The starting design was an antibody Fv that sat against several strands and a short helical stretch of an SCP2 domain-containing protein from Gammaproteobacteria. All structures and binding outcomes here were computed, and none came from an assay.

Target: MSEAFIAKVPERIWAGGRPARARQWEAEFNVASWVRVTGARGRVELRVCCLDERGEQAVVVDCAEVQGEGSALLSGVVKLRLSDSVEQIQVTLGLSDPSMRYVVEELYMQRRGMALDPQDKLISNY

Starting design: VH: QITLKESGPTLVKPTQTLTLTCTFSGFSSSYVDRNASWIRQPPGKALEWLASIPSPNLNDYNPSLKSRLTVTKDTSKNQVVLTMTNMDPVDTATYYCARDKSSGFSYWGQGTLVTVSS VL: DIQMTQSPSSLSTSVGDRVTITCRASQDLYRSLAWYQQKPGKAPKLLIYDASRLQSGVASRFSGSGSGTDFTFTISSLQPEDVATYFCQQDGIRPTTFGQGTKLEIK

Predicted starting complex, target first:
């Protein structure tokens, strides 16, 4: 499985919401992406990675099998364990064949329990 | 008290390969293998992003320069290394290493001027 | 690549004056824009991120506003230590790109 960096999740999406004096807390996110794949058949995996002092915490959002050329909608709800030491949250794409080419057509990430915000869309059209 | 410092040659001839090292202090070794970036600034011109290590197993490169760039790391030495091939006088610039924490490049090295001339 | 156009290219004004600098992006960035200060011979310093959020430890006289393609950076009351070059960075569309800067001087 090769991995590709797609986006750094802006702090406005995941920062805040710490319960009083909590050292760790959970947050849930709706994550969705349209990905167009060409070049080879295989599996595409949408992932969210949280980087902090303890290292990398990776969560799979969704996967799809692609038959050579086509678009896949990858979506799901992810839970992340957050703390004051979180440096970044990133979106990456796992590809089962390194010859697969891709275009991320849309990427959306919204913290659950919050009002919808047009700025929850991170990538729009190509 | 996190600090970054660039080291390497200050003068390079055209066609030669530039190798620059960024040394991190005040970090655990796990920090060196992520969120590191190389950025350059030609005299009097805008900054240009070159390459990054966004996570331990992933490198990212400016597409316009990708064929000339390689980023590697040595976590035992707290170092990230940039290699840039086929240097040209237009590549004369101050080269910075930086760390892209959540909101932008909030940690920078002092920079090192690299002059490319015959 | 996204082109970032800053205006003006240089500015000379007096201590206590309000300073306004603009950046225009060639495509919609939403709010993915940062502002930096760079003094001669020094590395850039991050001031503003996400268009309007103040970085920790940065004086409150610095502010940012805007979204989409048009962004504004403001110093509410210029201080002598604010002499520097200021530039924007977009991080909404890969690869990240930077404005060419605005040189700020005191009369």
């Amino acid at each position: 499985m090769s991995e590709a960096f797609i986006a750094k999740v802006p702090e406005r999406i995941w920062a805040g919401g710490r319960p009083a004096r909590a050292r760790q807390w959970e947050a849930e996110f709706n994550v969705a992406s349209w990905v167009r794949v060409t070049g080879a058949r295989g599996r595409v995996e949408l992932r969210v990675c949280c980087l902090d002092e303890r290292g990398e915490q990776a969560v799979v959002v969704d996967c799809a099998e692609v038959q050579g050329e086509g678009s896949a909608l990858l979506s799901g709800v992810v839970k992340l364990r957050l703390s004051d030491s979180v440096e970044q949250i990133q979106v990456t794409l796992g590809l089962s064949d390194p010859s697969m080419r891709y275009v991320v057509e849309e990427l959306y990430m919204q913290r659950r329990g919050m009002a919808l915000d047009p700025q929850d869309k991170l990538i729009s059209n190509y | 008290q996190i600090t970054l410092k660039e080291s390497g040659p200050t003068l390079v001839k055209p066609t030669q390969t530039l190798t620059l090292t960024c040394t991190f202090s005040g970090f655990s070794s796990s920090y060196v293998d992520r969120n590191a970036s190389w950025i350059r600034q030609p005299p009097g011109k805008a900054l240009e992003w070159l390459a990054s290590i966004p996570s331990p197993n992933l490198n990212d490169y400016n597409p316009s320069l990708k064929s000339r760039l390689t980023v590697t790391k040595d976590t035992s030495k707290n170092q990230v290394v940039l290699t840039m091939t086929n240097m040209d006088p237009v590549d004369t610039a101050t080269y910075y290493c930086a760390r892209d924490k959540s909101s932008g490049f909030s940690y920078w090295g002092q920079g090192t001027l690299v002059t490319v001339s015959s | 690549d996204i082109q970032m156009t800053q205006s003006p290219s240089s500015l000379s004004t007096s201590v206590g004056d309000r300073v306004t600098i603009t950046c225009r992006a060639s495509q919609d960035l939403y709010r993915s824009l940062a502002w930096y200060q760079q003094k001669p011979g020094k590395a850039p310093k991050l001031l503003i991120y996400d268009a309007s959020r103040l970085q920790s430890g940065v004086a409150s006289r610095f502010s940012g506003s805007g979204s989409g393609t048009d962004f504004t950076f403001t110093i509410s009351s210029l201080q002598p230590e604010d002499v520097a070059t200021y530039f924007c960075q977009q991080d909404g569309i890969r690869p990240t790109t930077f404005g060419q800067g605005t040189k700020l001087e005191i009369k």

Numbering is sequential along each chain, rather than by an antibody scheme. Heavy-chain P54 and L58 lay against target F5, while heavy-chain N35 hydrogen-bonded to target E87 and Q88. Salt bridges joined heavy-chain D100 and light-chain D91 to target K8, light-chain D50 to target R12, and heavy-chain R99 to target E87. Each candidate was built on, and compared with, the best design so far, called the template.

## Candidate 1: heavy-chain 100

Heavy-chain D to E at position 100 scored below the template and was dropped. This CDR-H3 aspartate had paired with target K8, while its backbone hydrogen-bonded to target Q88. Glutamate kept the charge but could not be placed reliably, so a poor fit for its extra length was only a possible explanation.

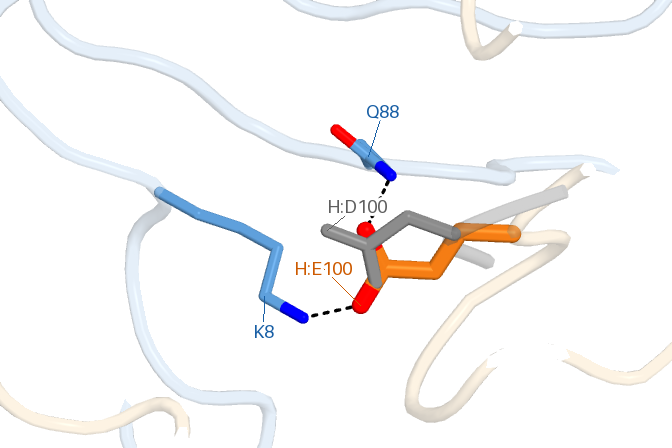
Heavy-chain D to E at position 100 near target K8 and Q88, with the old side chain gray, the new one orange and target residues blue. The close-ups each come from a single predicted structure, whose polar contacts are dashed; the text counts only contacts that most of the models share.

## Candidate 2: heavy-chain 35

With heavy-chain N to L at position 35, predicted affinity increased greatly, and this became the template. The CDR-H1 leucine gave up hydrogen bonds to target E87 and Q88 but packed against both and reached target L51. The heavy-chain K101 backbone also gained a hydrogen bond to target K8. Covering nonpolar surface was probably worth more than polar bonds that water could also supply.

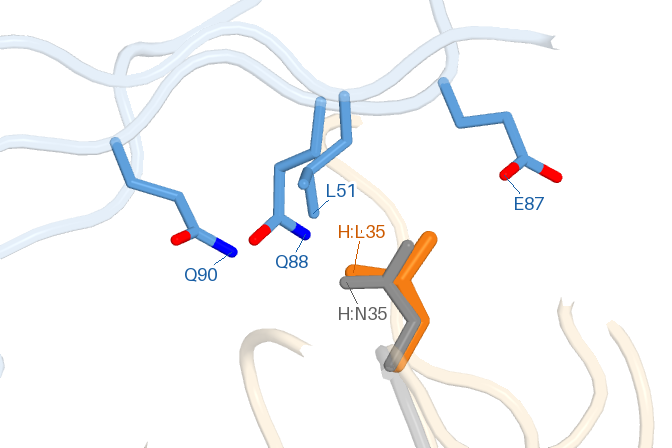
Heavy-chain N to L at position 35, with target L51, E87, Q88 and Q90.

## Candidate 3: heavy-chain 54

Heavy-chain P to I at position 54 was computed to be favorable and was kept. Both residues, in CDR-H2, touched target F5 and made a backbone hydrogen bond to target Q90. Elsewhere, light-chain Y30 gained contact with target K121. The unchanged local contacts did not explain the gain, though isoleucine may have fitted the aromatic ring better.

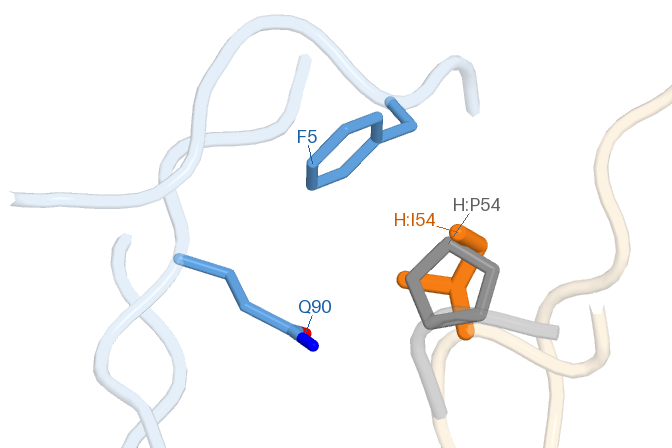
Heavy-chain P to I at position 54, with target F5 and Q90.

## Candidate 4: light-chain 30

Light-chain Y to D at position 30 scored about level with the template and was not adopted. The CDR-L1 tyrosine had lain along target K121 through S124. Aspartate instead formed a salt bridge with target R12, a gain perhaps cancelled by the lost packing and the nearby negative charge of target D120.

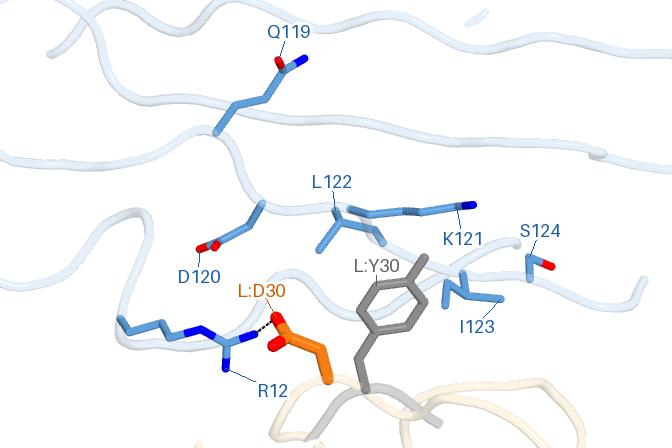
Light-chain Y to D at position 30, with target R12 and Q119 through S124.

## Candidate 5: heavy-chain 58

Heavy-chain L to E at position 58 scored far below the template and was discarded. In the template, this CDR-H2 leucine rested on target E3 and F5. Glutamate had no dependable modelled position, but it plausibly sacrificed hydrophobic contact while bringing two acids together.

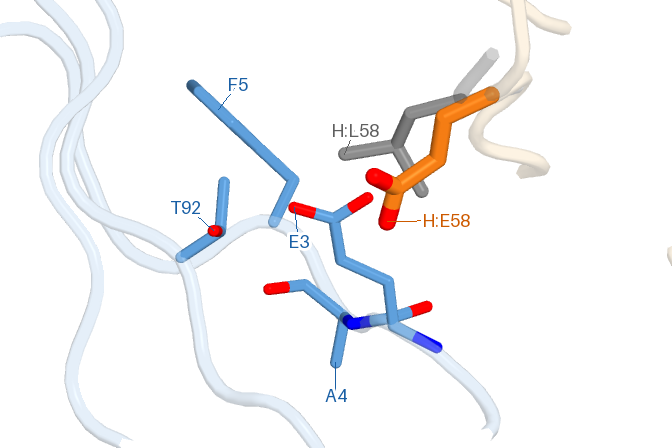
Heavy-chain L to E at position 58, laid onto the template's pose, with target E3, A4, F5 and T92.

## Candidate 6: light-chain 31

Light-chain R to A at position 31 left predicted affinity about the same, so arginine stayed. It had packed against target R12 and Q119, which alanine only grazed. Heavy-chain S102 gained a hydrogen bond to the target E87 backbone. Relieving repulsion between the two arginines may have offset the lost packing.

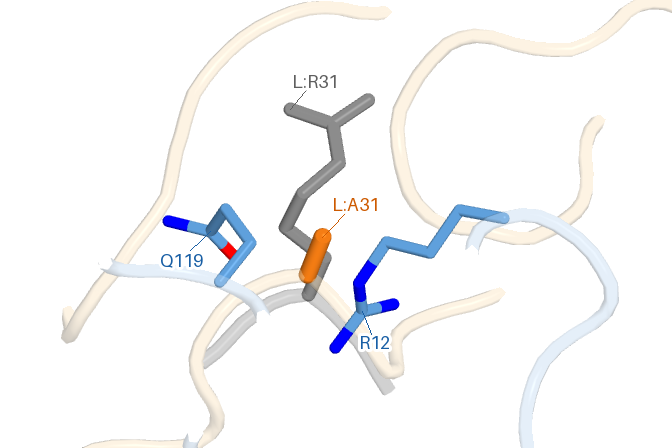
Light-chain R to A at position 31, with target R12 and Q119.

## Candidate 7: heavy-chain 99

Heavy-chain R to K at position 99 was computed to be roughly neutral, and the template stood. Lysine preserved the salt bridge from CDR-H3 to target E87, as expected of a conservative swap. An added hydrogen bond between heavy-chain D100 and target Q88 brought no evident benefit.

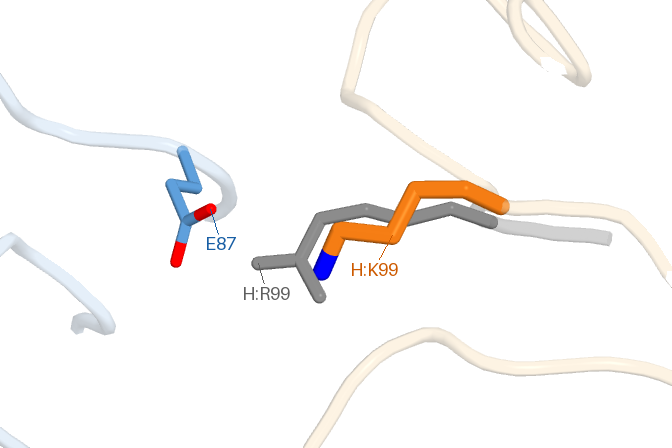
Heavy-chain R to K at position 99, with target E87.

## Candidate 8: heavy-chain 106

Heavy-chain S to H at position 106 scored on a par with the template and was not kept. Neither residue made steady contact with the target, which probably explained the indifference. Heavy-chain D100 again picked up a hydrogen bond to target Q88.

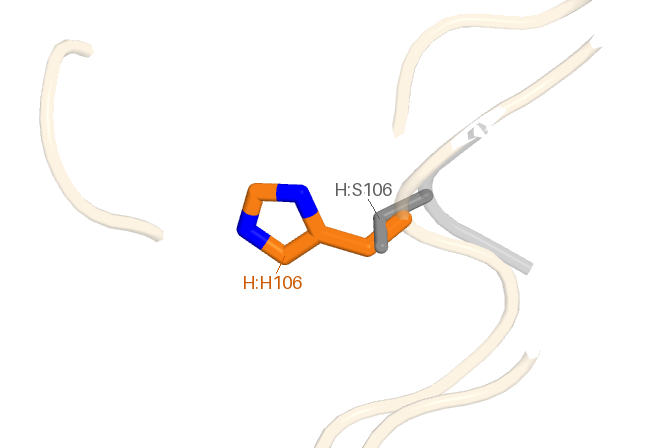
Heavy-chain S to H at position 106, with no target residue close enough to draw.

## Candidate 9: light-chain 30

Light-chain Y to I at position 30 scored above the template and replaced it. Isoleucine kept contact with target K121 and L122, let go of target I123 and S124, and added target Q119. A compact, branched hydrophobe apparently suited this patch better than an aromatic ring or an acid.

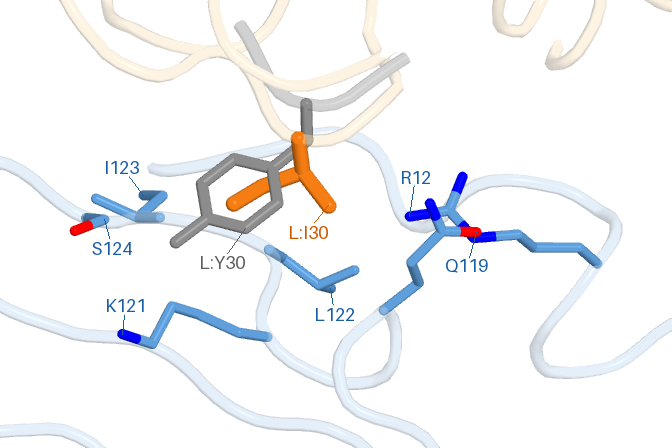
Light-chain Y to I at position 30, with target R12, Q119 and K121 through S124.

## Candidate 10: heavy-chain 55

Heavy-chain S to P at position 55 was computed to be strongly unfavorable and was dropped. Both residues touched target L51, but heavy-chain I54 lost its backbone hydrogen bond to target Q90, and heavy-chain L35 lost contact with target E87. Proline's rigid ring likely reshaped CDR-H2. New packing elsewhere, against target K8, E56 and E87, did not compensate.

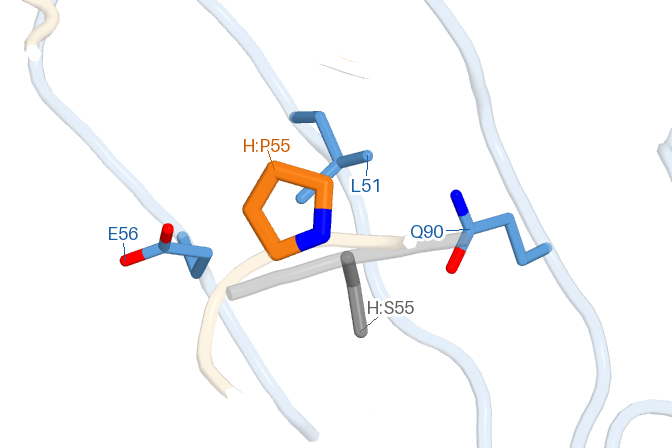
Heavy-chain S to P at position 55, with target L51, E56 and Q90.

## Candidate 11: light-chain 30

After light-chain I to Q at position 30, predicted affinity decreased, so isoleucine remained. Glutamine still touched target K121 but no longer Q119 or L122. It seemingly lost packing without gaining the salt bridge that aspartate had made here.

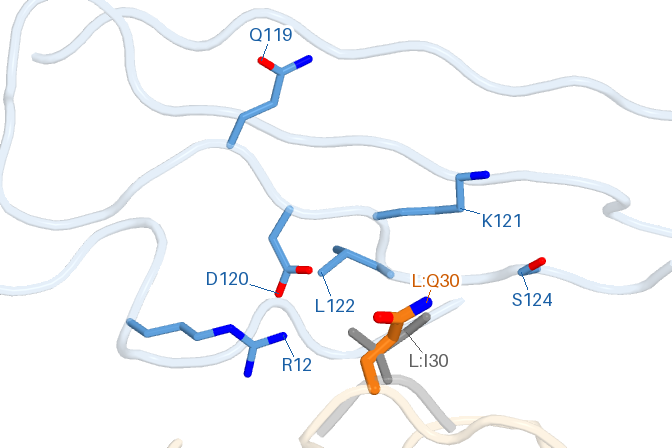
Light-chain I to Q at position 30, with target residues including Q119, K121 and L122.

## Candidate 12: heavy-chain 100

Heavy-chain D to H at position 100 scored far below the template and was rejected. Histidine lost the salt bridge to target K8 and only brushed target Q88. Heavy-chain S102 traded its hydrogen bond to target E11 for a backbone one to K8, and light-chain R53 came off target R12. Removing the acid appeared to unsettle the surrounding polar network.

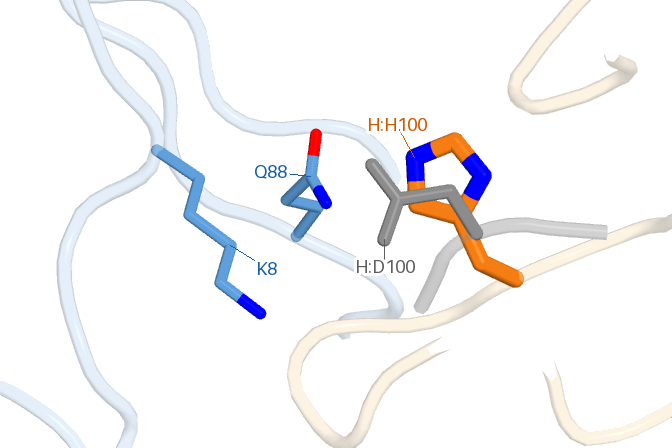
Heavy-chain D to H at position 100, with target K8 and Q88.

## Candidate 13: light-chain 50

Light-chain D to G at position 50 was computed to be unfavorable and was not kept. The CDR-L2 aspartate had packed against target R12 and paired with its charge, whereas glycine made no lasting contact. That loss was the likeliest cause, although heavy-chain D60 also left target F5 and heavy-chain S102 lost its hydrogen bond to target E11.

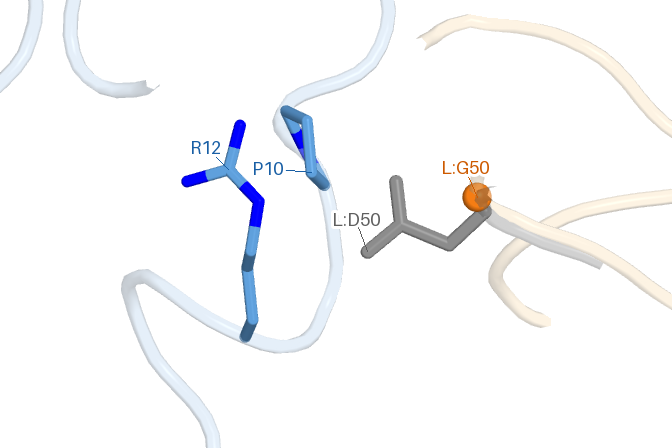
Light-chain D to G at position 50, with target P10 and R12.

## Candidate 14: heavy-chain 99

With heavy-chain R to H at position 99, predicted affinity was essentially unchanged, and the template stayed. Histidine gave up the salt bridge to target E87 and made no stable contact in its place. That bridge apparently contributed little, as can happen when pairing charges barely repays the cost of shedding their water.

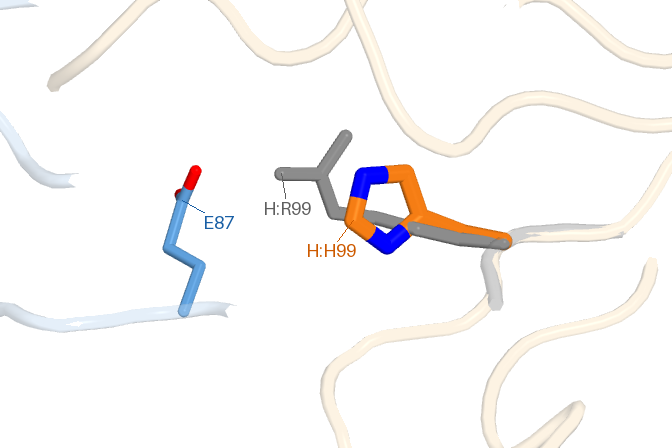
Heavy-chain R to H at position 99, with target E87.

## Candidate 15: heavy-chain 58

Heavy-chain L to R at position 58 scored below the template and was set aside. Arginine formed a salt bridge with target E3, touched target T92 and hydrogen-bonded to target Q90, but abandoned leucine's contact with target F5. Heavy-chain D60 also left F5, and heavy-chain R34 left target L51. Since both charges fared worse than leucine, hydrophobic cover of F5 probably mattered most here.

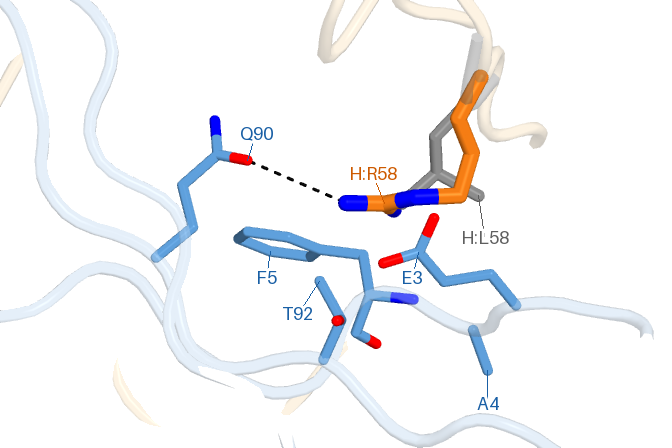
Heavy-chain L to R at position 58, with target E3, A4, F5, Q90 and T92.

## The best design and what the predictions favored

The best design was candidate 9, which scored far above the start and had a confidently predicted interface. It carried three mutations: heavy-chain N to L at position 35, heavy-chain P to I at position 54, and light-chain Y to I at position 30.

Final design: VH: QITLKESGPTLVKPTQTLTLTCTFSGFSSSYVDRLASWIRQPPGKALEWLASIISPNLNDYNPSLKSRLTVTKDTSKNQVVLTMTNMDPVDTATYYCARDKSSGFSYWGQGTLVTVSS VL: DIQMTQSPSSLSTSVGDRVTITCRASQDLIRSLAWYQQKPGKAPKLLIYDASRLQSGVASRFSGSGSGTDFTFTISSLQPEDVATYFCQQDGIRPTTFGQGTKLEIK

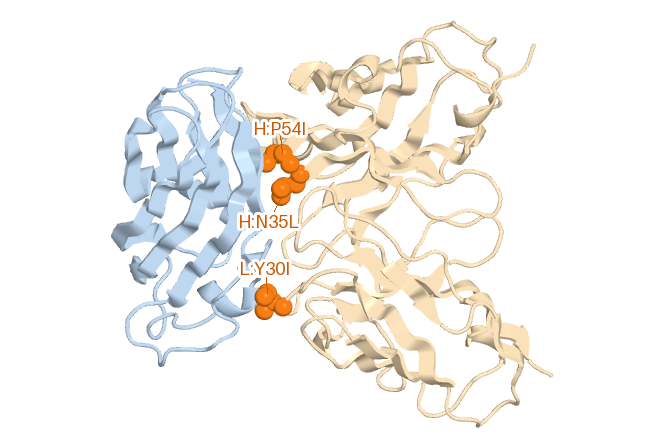
The whole final complex, with the target pale blue, the binder pale orange and side chains that differ from the start as orange spheres.

The predictions favored branched hydrophobic side chains on three patches: heavy-chain L35 against target L51, E87 and Q88; heavy-chain I54 and L58 around target F5; and light-chain I30 against target Q119, K121 and L122. They also favored aspartates at heavy-chain 100 and light-chain 50, facing target K8 and R12 respectively. Heavy-chain 99 and 106 and light-chain 31 tolerated the mutations tried.

The changes to avoid were charge at heavy-chain 58, proline at heavy-chain 55, glutamine at light-chain 30, and replacing either aspartate, even with glutamate at heavy-chain 100. Overall, the predictions favored keeping those two charge pairs and packing closely around them over trading hydrophobic contact for extra polar bonds.